# A nanobody against the Preu3 carrier domain

The target is the carrier domain of the non-reducing polyketide synthase Preu3 from Preussia isomera.

Target sequence: VDYLAQVKALLHKVSDVPIDTIQKDSTLDDLGIDSLMVMEVQTEVHSEFQLTIPNKDWATLETPGKLAEYLAKTL

Starting nanobody, numbered sequentially rather than by an antibody scheme: QVQLQESGGGLVEAGGSLRLSCLGSGLISSLNKLGWFRQAPGKEREFVASIYWSSGSANYADSVKGRFTISRDNAKNTVYLQMSSLKPEDTAVYYCAGGGRGSRGVWGQGTQVTVSS

The predicted pose of the binder on its target:
């Protein structure tokens, strides 16, 4: 399952950051994804994966790679 | 410096409609996106809808798609949330917020929406 690709598409949808500039280890801050957009991402994760990630876990998911790993472990 | 002020909240019967307004003061064009978020008692604040200020392109939480519409009026520095087919679970404090790349974001004080059965 290609969770990294799905995460990149979701981040693009929320932020308009071009998909080809989103790397596995890019921080969300470096991508210009602020706290408002992170809350939007949380909702998109719920819609796409039927998963509500607790806020305490969100604090550790600072890159596309970490979010993809979390999805792989949880789904 | 941008300030946001919500209005339009209140008590409404289930199935009813309500329109929230968010008036921006200052350089609202300095914000990339504006949006509506809500927080029910005992829950985390959650995303409802967002709109890019310049293009008008919108995004919605699944729980409100088809029932809520976000819009903006550039001339009036205002973002709207039209809420229809309201349900008791839509009861929350609704916040207007705006942010941009690398910014902390700006938040209004919130407006209470209560949906009775």

All structures here are computed, and their effects on binding are estimates that no experiment has tested.

## The CDR3 and CDR2 loops

What happens when G99D, G100L and G102S replace glycines in the binder's CDR3?

Prediction: Affinity is lower than for the starting design. Originally, Gly99 grazes target Asp34 and Leu36, the Gly100 backbone hydrogen-bonds to target Asp34, and Gly102 has no lasting contact. The variant has no reliable modeled pose, and the changes cannot be judged separately.

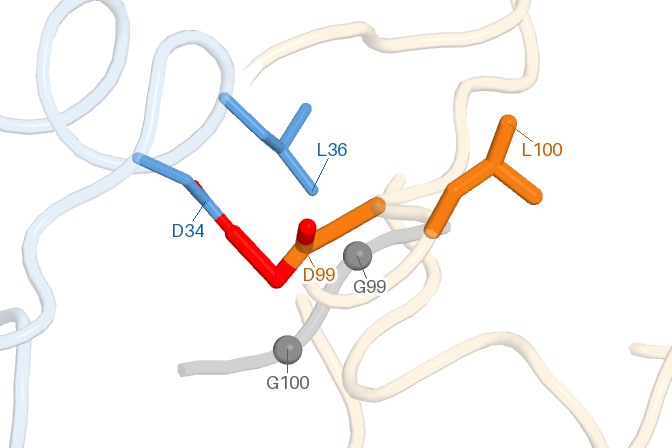
G99D and G100L near target Asp34 and Leu36, with old side chains gray, new ones orange and target residues blue. Each close-up shows one of several predicted models, with close polar atoms joined by dashes; only those that persist from model to model count as bonds in the text.

How does S50P in CDR2 affect binding?

Prediction: It is expected to diminish binding. Binder Ser50 hydrogen-bonds to target Glu40. Proline cannot donate that bond and restricts the backbone, either of which could explain why no dependable pose emerges.

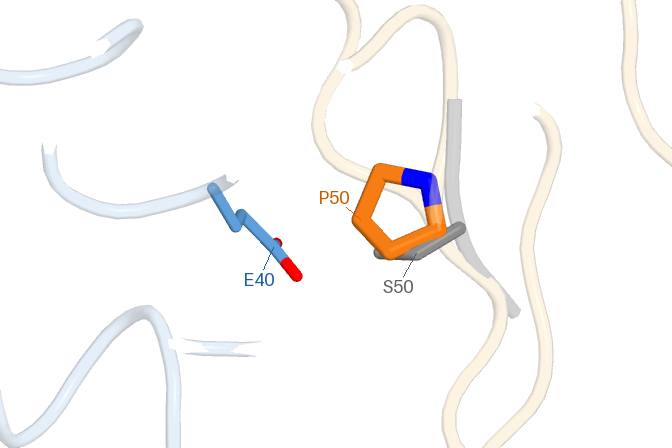
S50P near target Glu40, with the variant overlaid on the earlier pose.

What does Y52I do in CDR2?

Prediction: Affinity is essentially unchanged, so the starting design remains the current lead. Binder Tyr52 hydrogen-bonds to the backbone of target Val14 and Ser15 and rests against Asp16. Isoleucine keeps only the Asp16 contact, and binder Arg45 leaves target Met39. The tyrosine's hydrogen bonds appear dispensable.

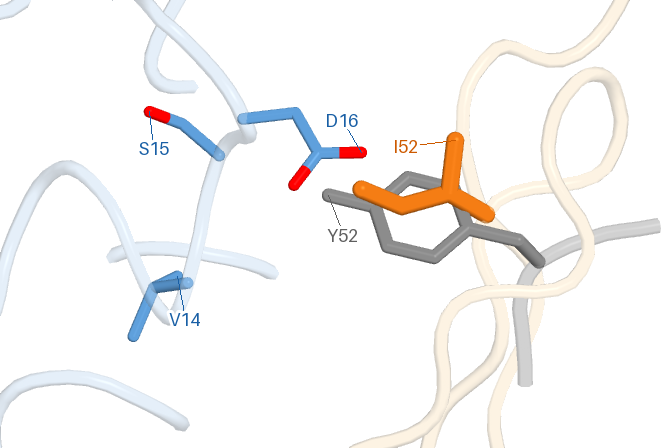
Y52I beside target Val14, Ser15 and Asp16.

What follows from G99K in CDR3?

Prediction: The change destabilizes the modeled complex. Lysine might seem a good partner for target Asp34, which binder Gly99 lightly touches, but the variant has no convincing pose. Space or backbone flexibility may matter more here than charge.

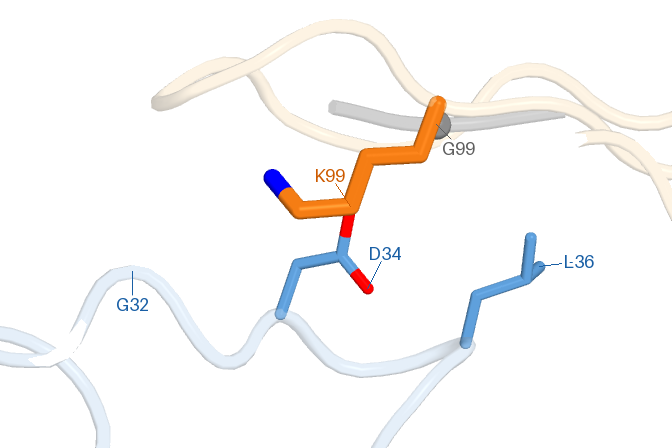
G99K near target Gly32, Asp34 and Leu36, with the variant overlaid on the earlier pose.

And if Y52N accompanies G99K?

Prediction: The pair is predicted to diminish binding. With the pose uncertain, it is unclear whether the shorter Asn52 replaces any of the tyrosine's contacts with target Val14, Ser15 and Asp16. G99K is unfavorable alone, so this says little about asparagine.

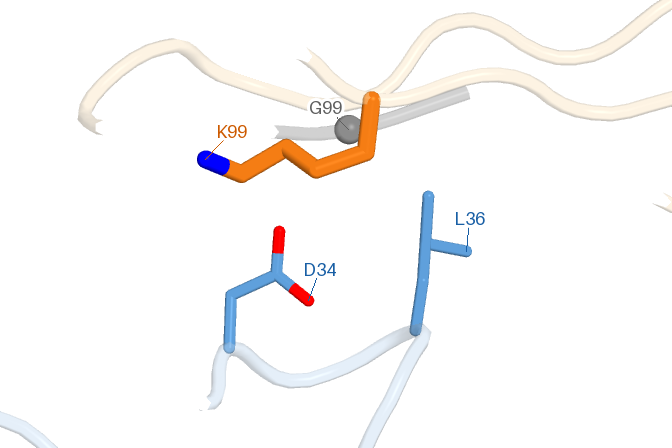
G99K beside target Asp34 and Leu36.

## The patch around target Leu36

What is the effect of G105N in CDR3?

Prediction: It is predicted to boost binding, and this variant becomes the current lead. Binder Gly105 has no persistent contact, whereas asparagine hydrogen-bonds to target Ser35 and lies against Leu36. These additions seem to outweigh the lost backbone bond from binder Gly100 to target Asp34.

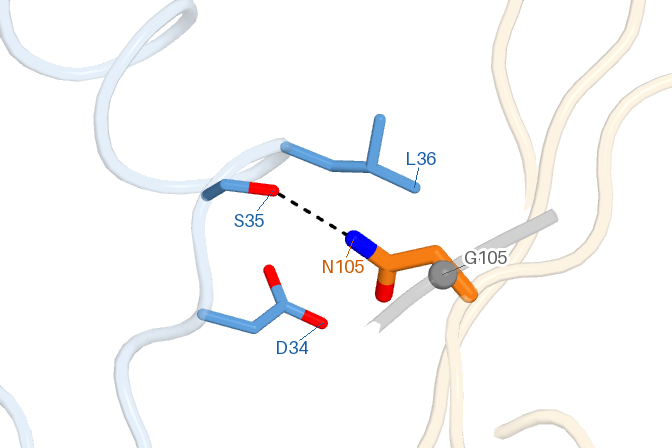
G105N beside target Asp34, Ser35 and Leu36.

How does N105I compare?

Prediction: Computed affinity stays about level, and Asn105 is kept. Isoleucine gives up the hydrogen bond but packs against target Ser35, Leu36 and Met39. The pose shifts: binder Lys33 and Tyr52 gain contact with target Met37, and binder Asn32 bonds to target Asp34, while other contacts, including binder Glu44 to target Asn55, disappear. Gains and losses apparently balance.

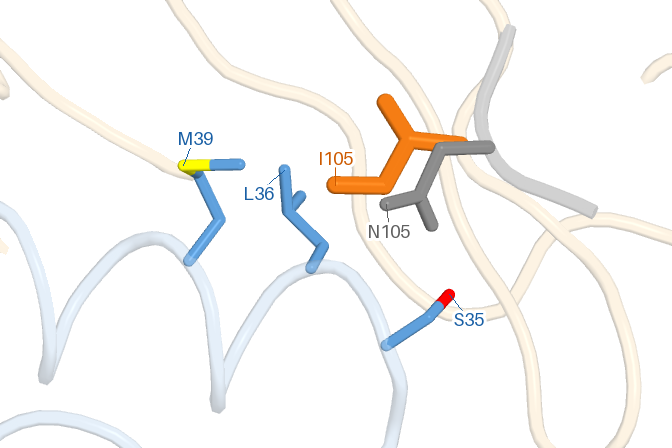
N105I near target Ser35, Leu36 and Met39, with the old binder overlaid on the new pose.

What about A97I at the base of CDR3?

Prediction: Predicted affinity is lower. Binder Ala97 sits against target Leu36, and isoleucine reaches Met39 as well. However, the binder moves, gaining packing on target Leu36 and Met37 but losing hydrogen bonds from its Glu44, Asn59 and Asp62 to target Asn55, Glu40 and Ser47, respectively. The extra bulk probably disturbs the wider fit.

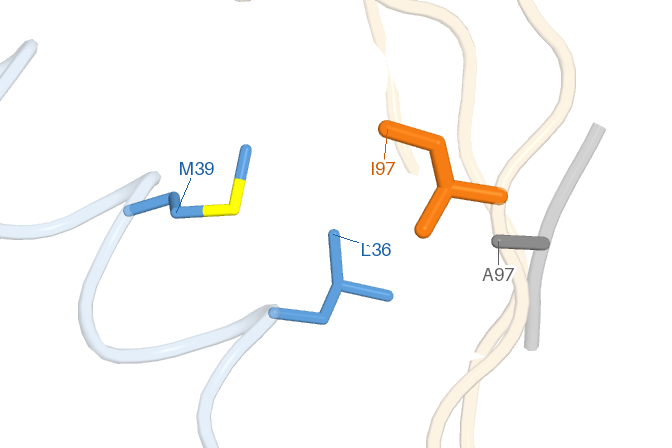
A97I beside target Leu36 and Met39.

What does G99D do by itself?

Prediction: It is expected to destabilize the complex. Where binder Gly99 only brushes target Asp34, aspartate presses against it, bringing like charges together. Repulsion plausibly contributes, but since lysine also fares poorly, the broader problem may be having a side chain here.

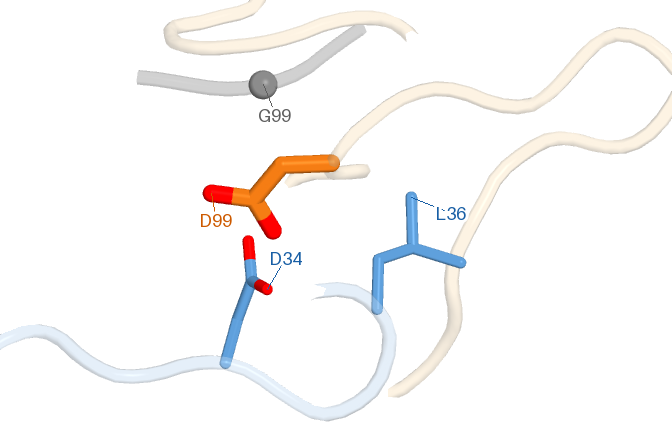
G99D beside target Asp34 and Leu36.

## CDR2 and the base of CDR3

How do S50R, G99F and N105S fare together?

Prediction: Modeled affinity is far lower. The changes remove the binder side chains that bond to target Glu40 and Ser35 and put a large ring at position 99. No trustworthy pose results. Earlier variants make Phe99 a suspect, but its role is not isolated.

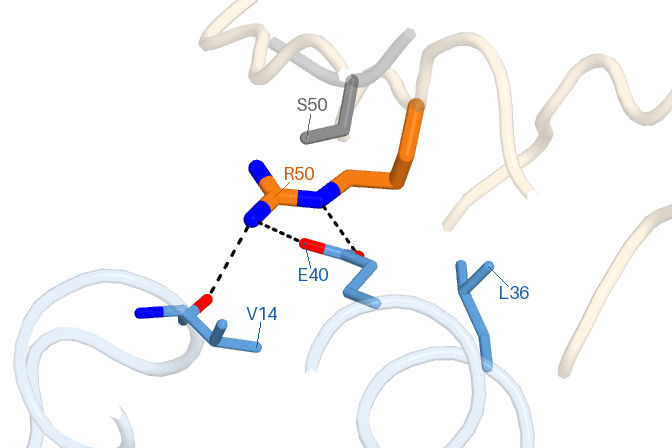
S50R near target Val14, Leu36 and Glu40.

What comes of pairing Y52W with A58T in CDR2?

Prediction: The pair is predicted to stabilize the complex greatly, and both changes enter the current lead. Binder Trp52 trades the tyrosine's backbone hydrogen bonds for packing across target Ser15, Asp16 and Met37, while binder Asp62 loses packing against target Ser47. Neither alanine nor threonine at position 58 holds a contact. The broad tryptophan ring is the likelier contributor, though Thr58 could act indirectly.

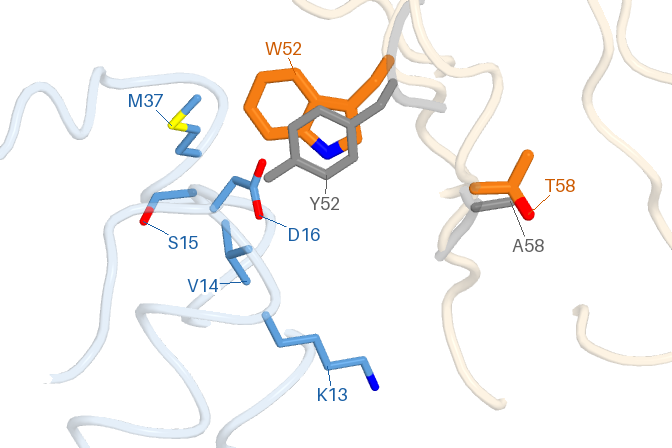
Y52W and A58T with target Lys13, Val14, Ser15, Asp16 and Met37.

What happens with A97Q, G99E and G100I in CDR3?

Prediction: They diminish computed binding sharply. Small binder residues facing target Leu36 and Asp34 all become larger, and no pose can be assigned with confidence. Crowding, or another acid near target Asp34, could be responsible.

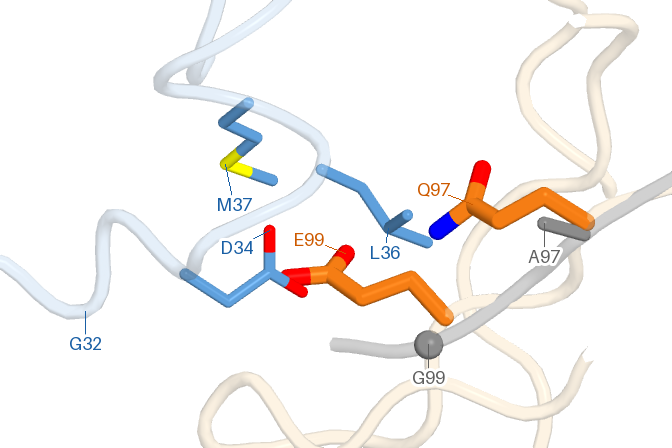
G99E and A97Q near target Gly32, Asp34, Leu36 and Met37, with the variant overlaid on the earlier pose.

What does S50T do in CDR2?

Prediction: Expected affinity is much lower. Threonine adds only a methyl group and keeps the serine's hydrogen bond to target Glu40, so the contacts do not explain the loss.

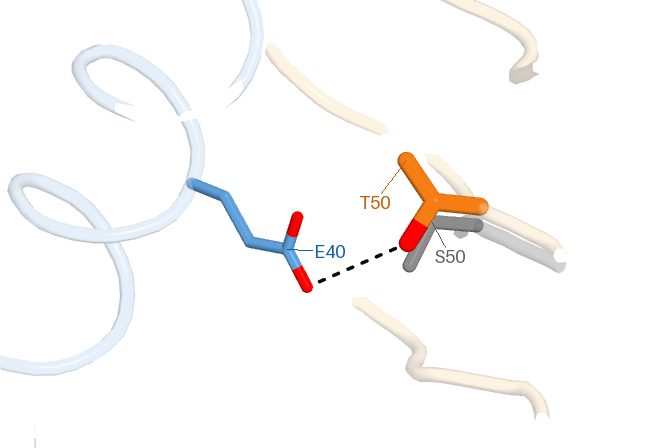
S50T beside target Glu40.

## The surface around target Glu40

What results from combining K33R in CDR1, S50R in CDR2 and G100N in CDR3?

Prediction: Predicted affinity is higher, and all three join the current lead. Binder Arg33 keeps the lysine's salt bridge to target Glu40, exchanging a bond to the Val14 backbone for packing on Met37. Binder Arg50 replaces serine's hydrogen bond with packing and a salt bridge to Glu40, and also bonds to the target Lys13 backbone. Asn100, like glycine, only skims target Asp34.

Elsewhere, binder Phe47 meets target Met39, and binder Arg101 engages target Gly32 and the Ser15 backbone. Arginines flanking an acid make chemical sense, but the credit belongs to the set: S50R also appears in the unfavorable variant with G99F and N105S.

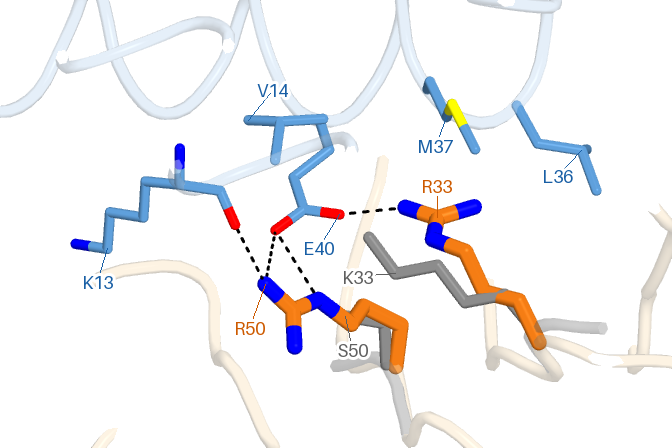
K33R and S50R with target Lys13, Val14, Leu36, Met37 and Glu40.

How does the complex respond to R50M with R101K?

Prediction: The pair is predicted to destabilize it severely. Uncharged Met50 hardly reaches target Glu40 and loses the Lys13 backbone bond. Lys101 keeps its charge but holds neither target Ser15 nor Gly32. Binder Arg33 gains a salt bridge to target Asp34, but binder Phe47 leaves target Met39, and binder Lys65 approaches the like-charged target Lys13. Either change could drive the decline.

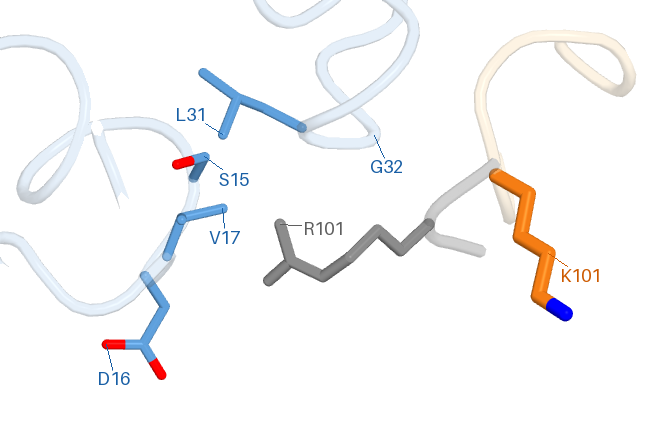
R101K near target Ser15, Asp16, Val17, Leu31 and Gly32.

What if R33K alone restores the original CDR1 residue?

Prediction: The reversal diminishes modeled binding. Lysine still packs against target Met37, but its salt bridge goes to Asp34 instead of Glu40. This comparison supports arginine in the current lead, perhaps because its longer, broader side chain reaches Glu40 better alongside binder Arg50.

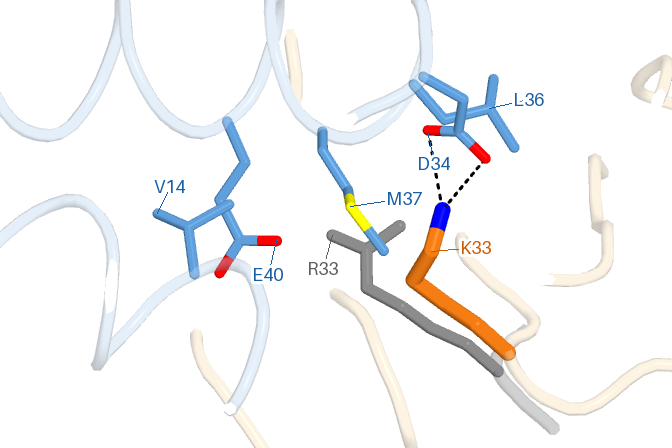
R33K among target Val14, Asp34, Leu36, Met37 and Glu40.

## The loops at target Ser15 and Asp34

What is the outcome of W52Y with N105D?

Prediction: Computed affinity is lower. Binder Tyr52 regains its backbone bonds to target Val14 and Ser15 but lacks tryptophan's packing. Asp105 retains asparagine's contacts with target Ser35 and Leu36, yet places a negative charge by Asp34, which asparagine had rested against. Binder Phe47 also loses target Met39. Reduced packing and repulsion may both contribute.

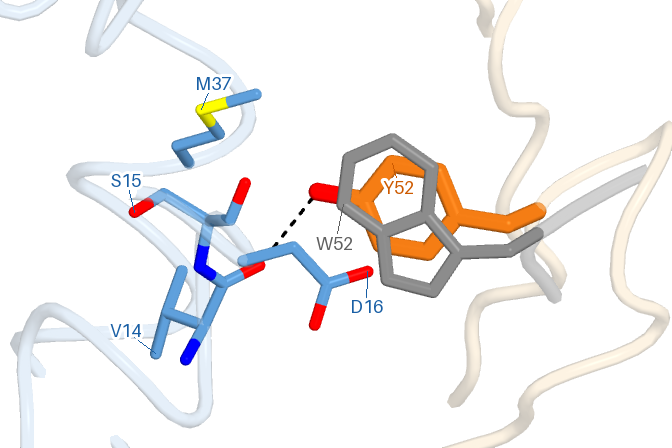
W52Y beside target Val14, Ser15, Asp16 and Met37.

How do G98I, R101Y and N105H in CDR3 affect the complex?

Prediction: They are expected to destabilize it. Binder Ile98 touches target Leu36 as faintly as glycine does. Tyr101 loses arginine's hold on target Ser15 and Gly32, while His105 keeps Leu36 but gives up Asp34 and Ser35. The lost contacts are a plausible cause, though no single change is isolated.

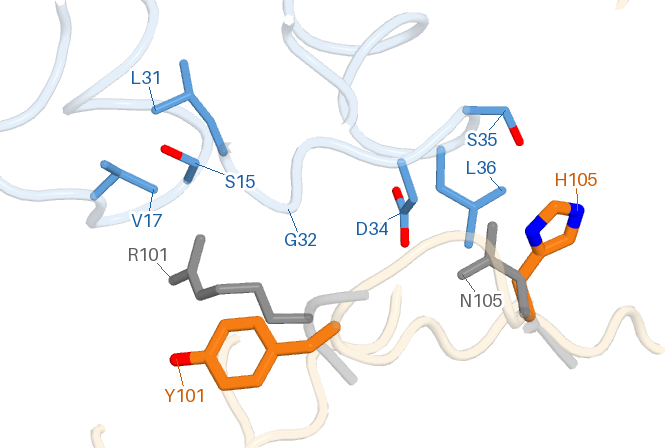
N105H and R101Y with target Ser15, Val17, Leu31, Gly32, Asp34, Ser35 and Leu36.

## What this target wants from a binder

The best design carries K33R, S50R, Y52W, A58T, G100N and G105N. Its interface is modeled with confidence, and its predicted affinity is far higher than the starting design's.

Final sequence: QVQLQESGGGLVEAGGSLRLSCLGSGLISSLNRLGWFRQAPGKEREFVARIWWSSGSTNYADSVKGRFTISRDNAKNTVYLQMSSLKPEDTAVYYCAGGNRGSRNVWGQGTQVTVSS

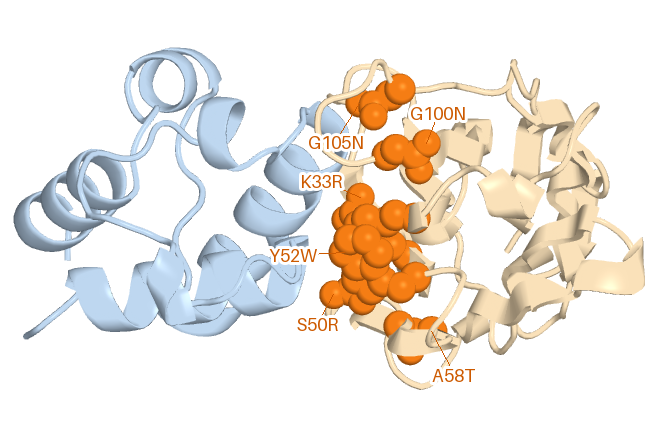
The whole final complex, with the target pale blue, the binder pale orange and side chains that differ from the start as orange spheres.

The predictions favor arginines at binder positions 33 and 50 around target Glu40, with the clearest evidence for Arg33. They favor broad packing from Trp52 over target Ser15, Asp16 and Met37, although it is tested alongside Thr58. Position 105 suits a neutral side chain, asparagine or isoleucine, against target Ser35 and Leu36. Binder Arg101 seems worth keeping for its reach to target Ser15 and Gly32.

The unvaried framework supplies the rest. Binder Phe37, Arg45, Phe47 and Trp107 cover the hydrophobic patch at target Leu36 and Met39. Hydrogen bonds run from binder Glu44 to target Asn55, from binder Asp62 to target Ser47, and from CDR2's Asn59 to target Glu40 and Glu44.

The predictions favor keeping binder Ala97 small and Gly99 as glycine. They argue against acids near target Asp34, proline or threonine at binder position 50, and extra local packing that costs hydrogen bonds across the rest of the interface.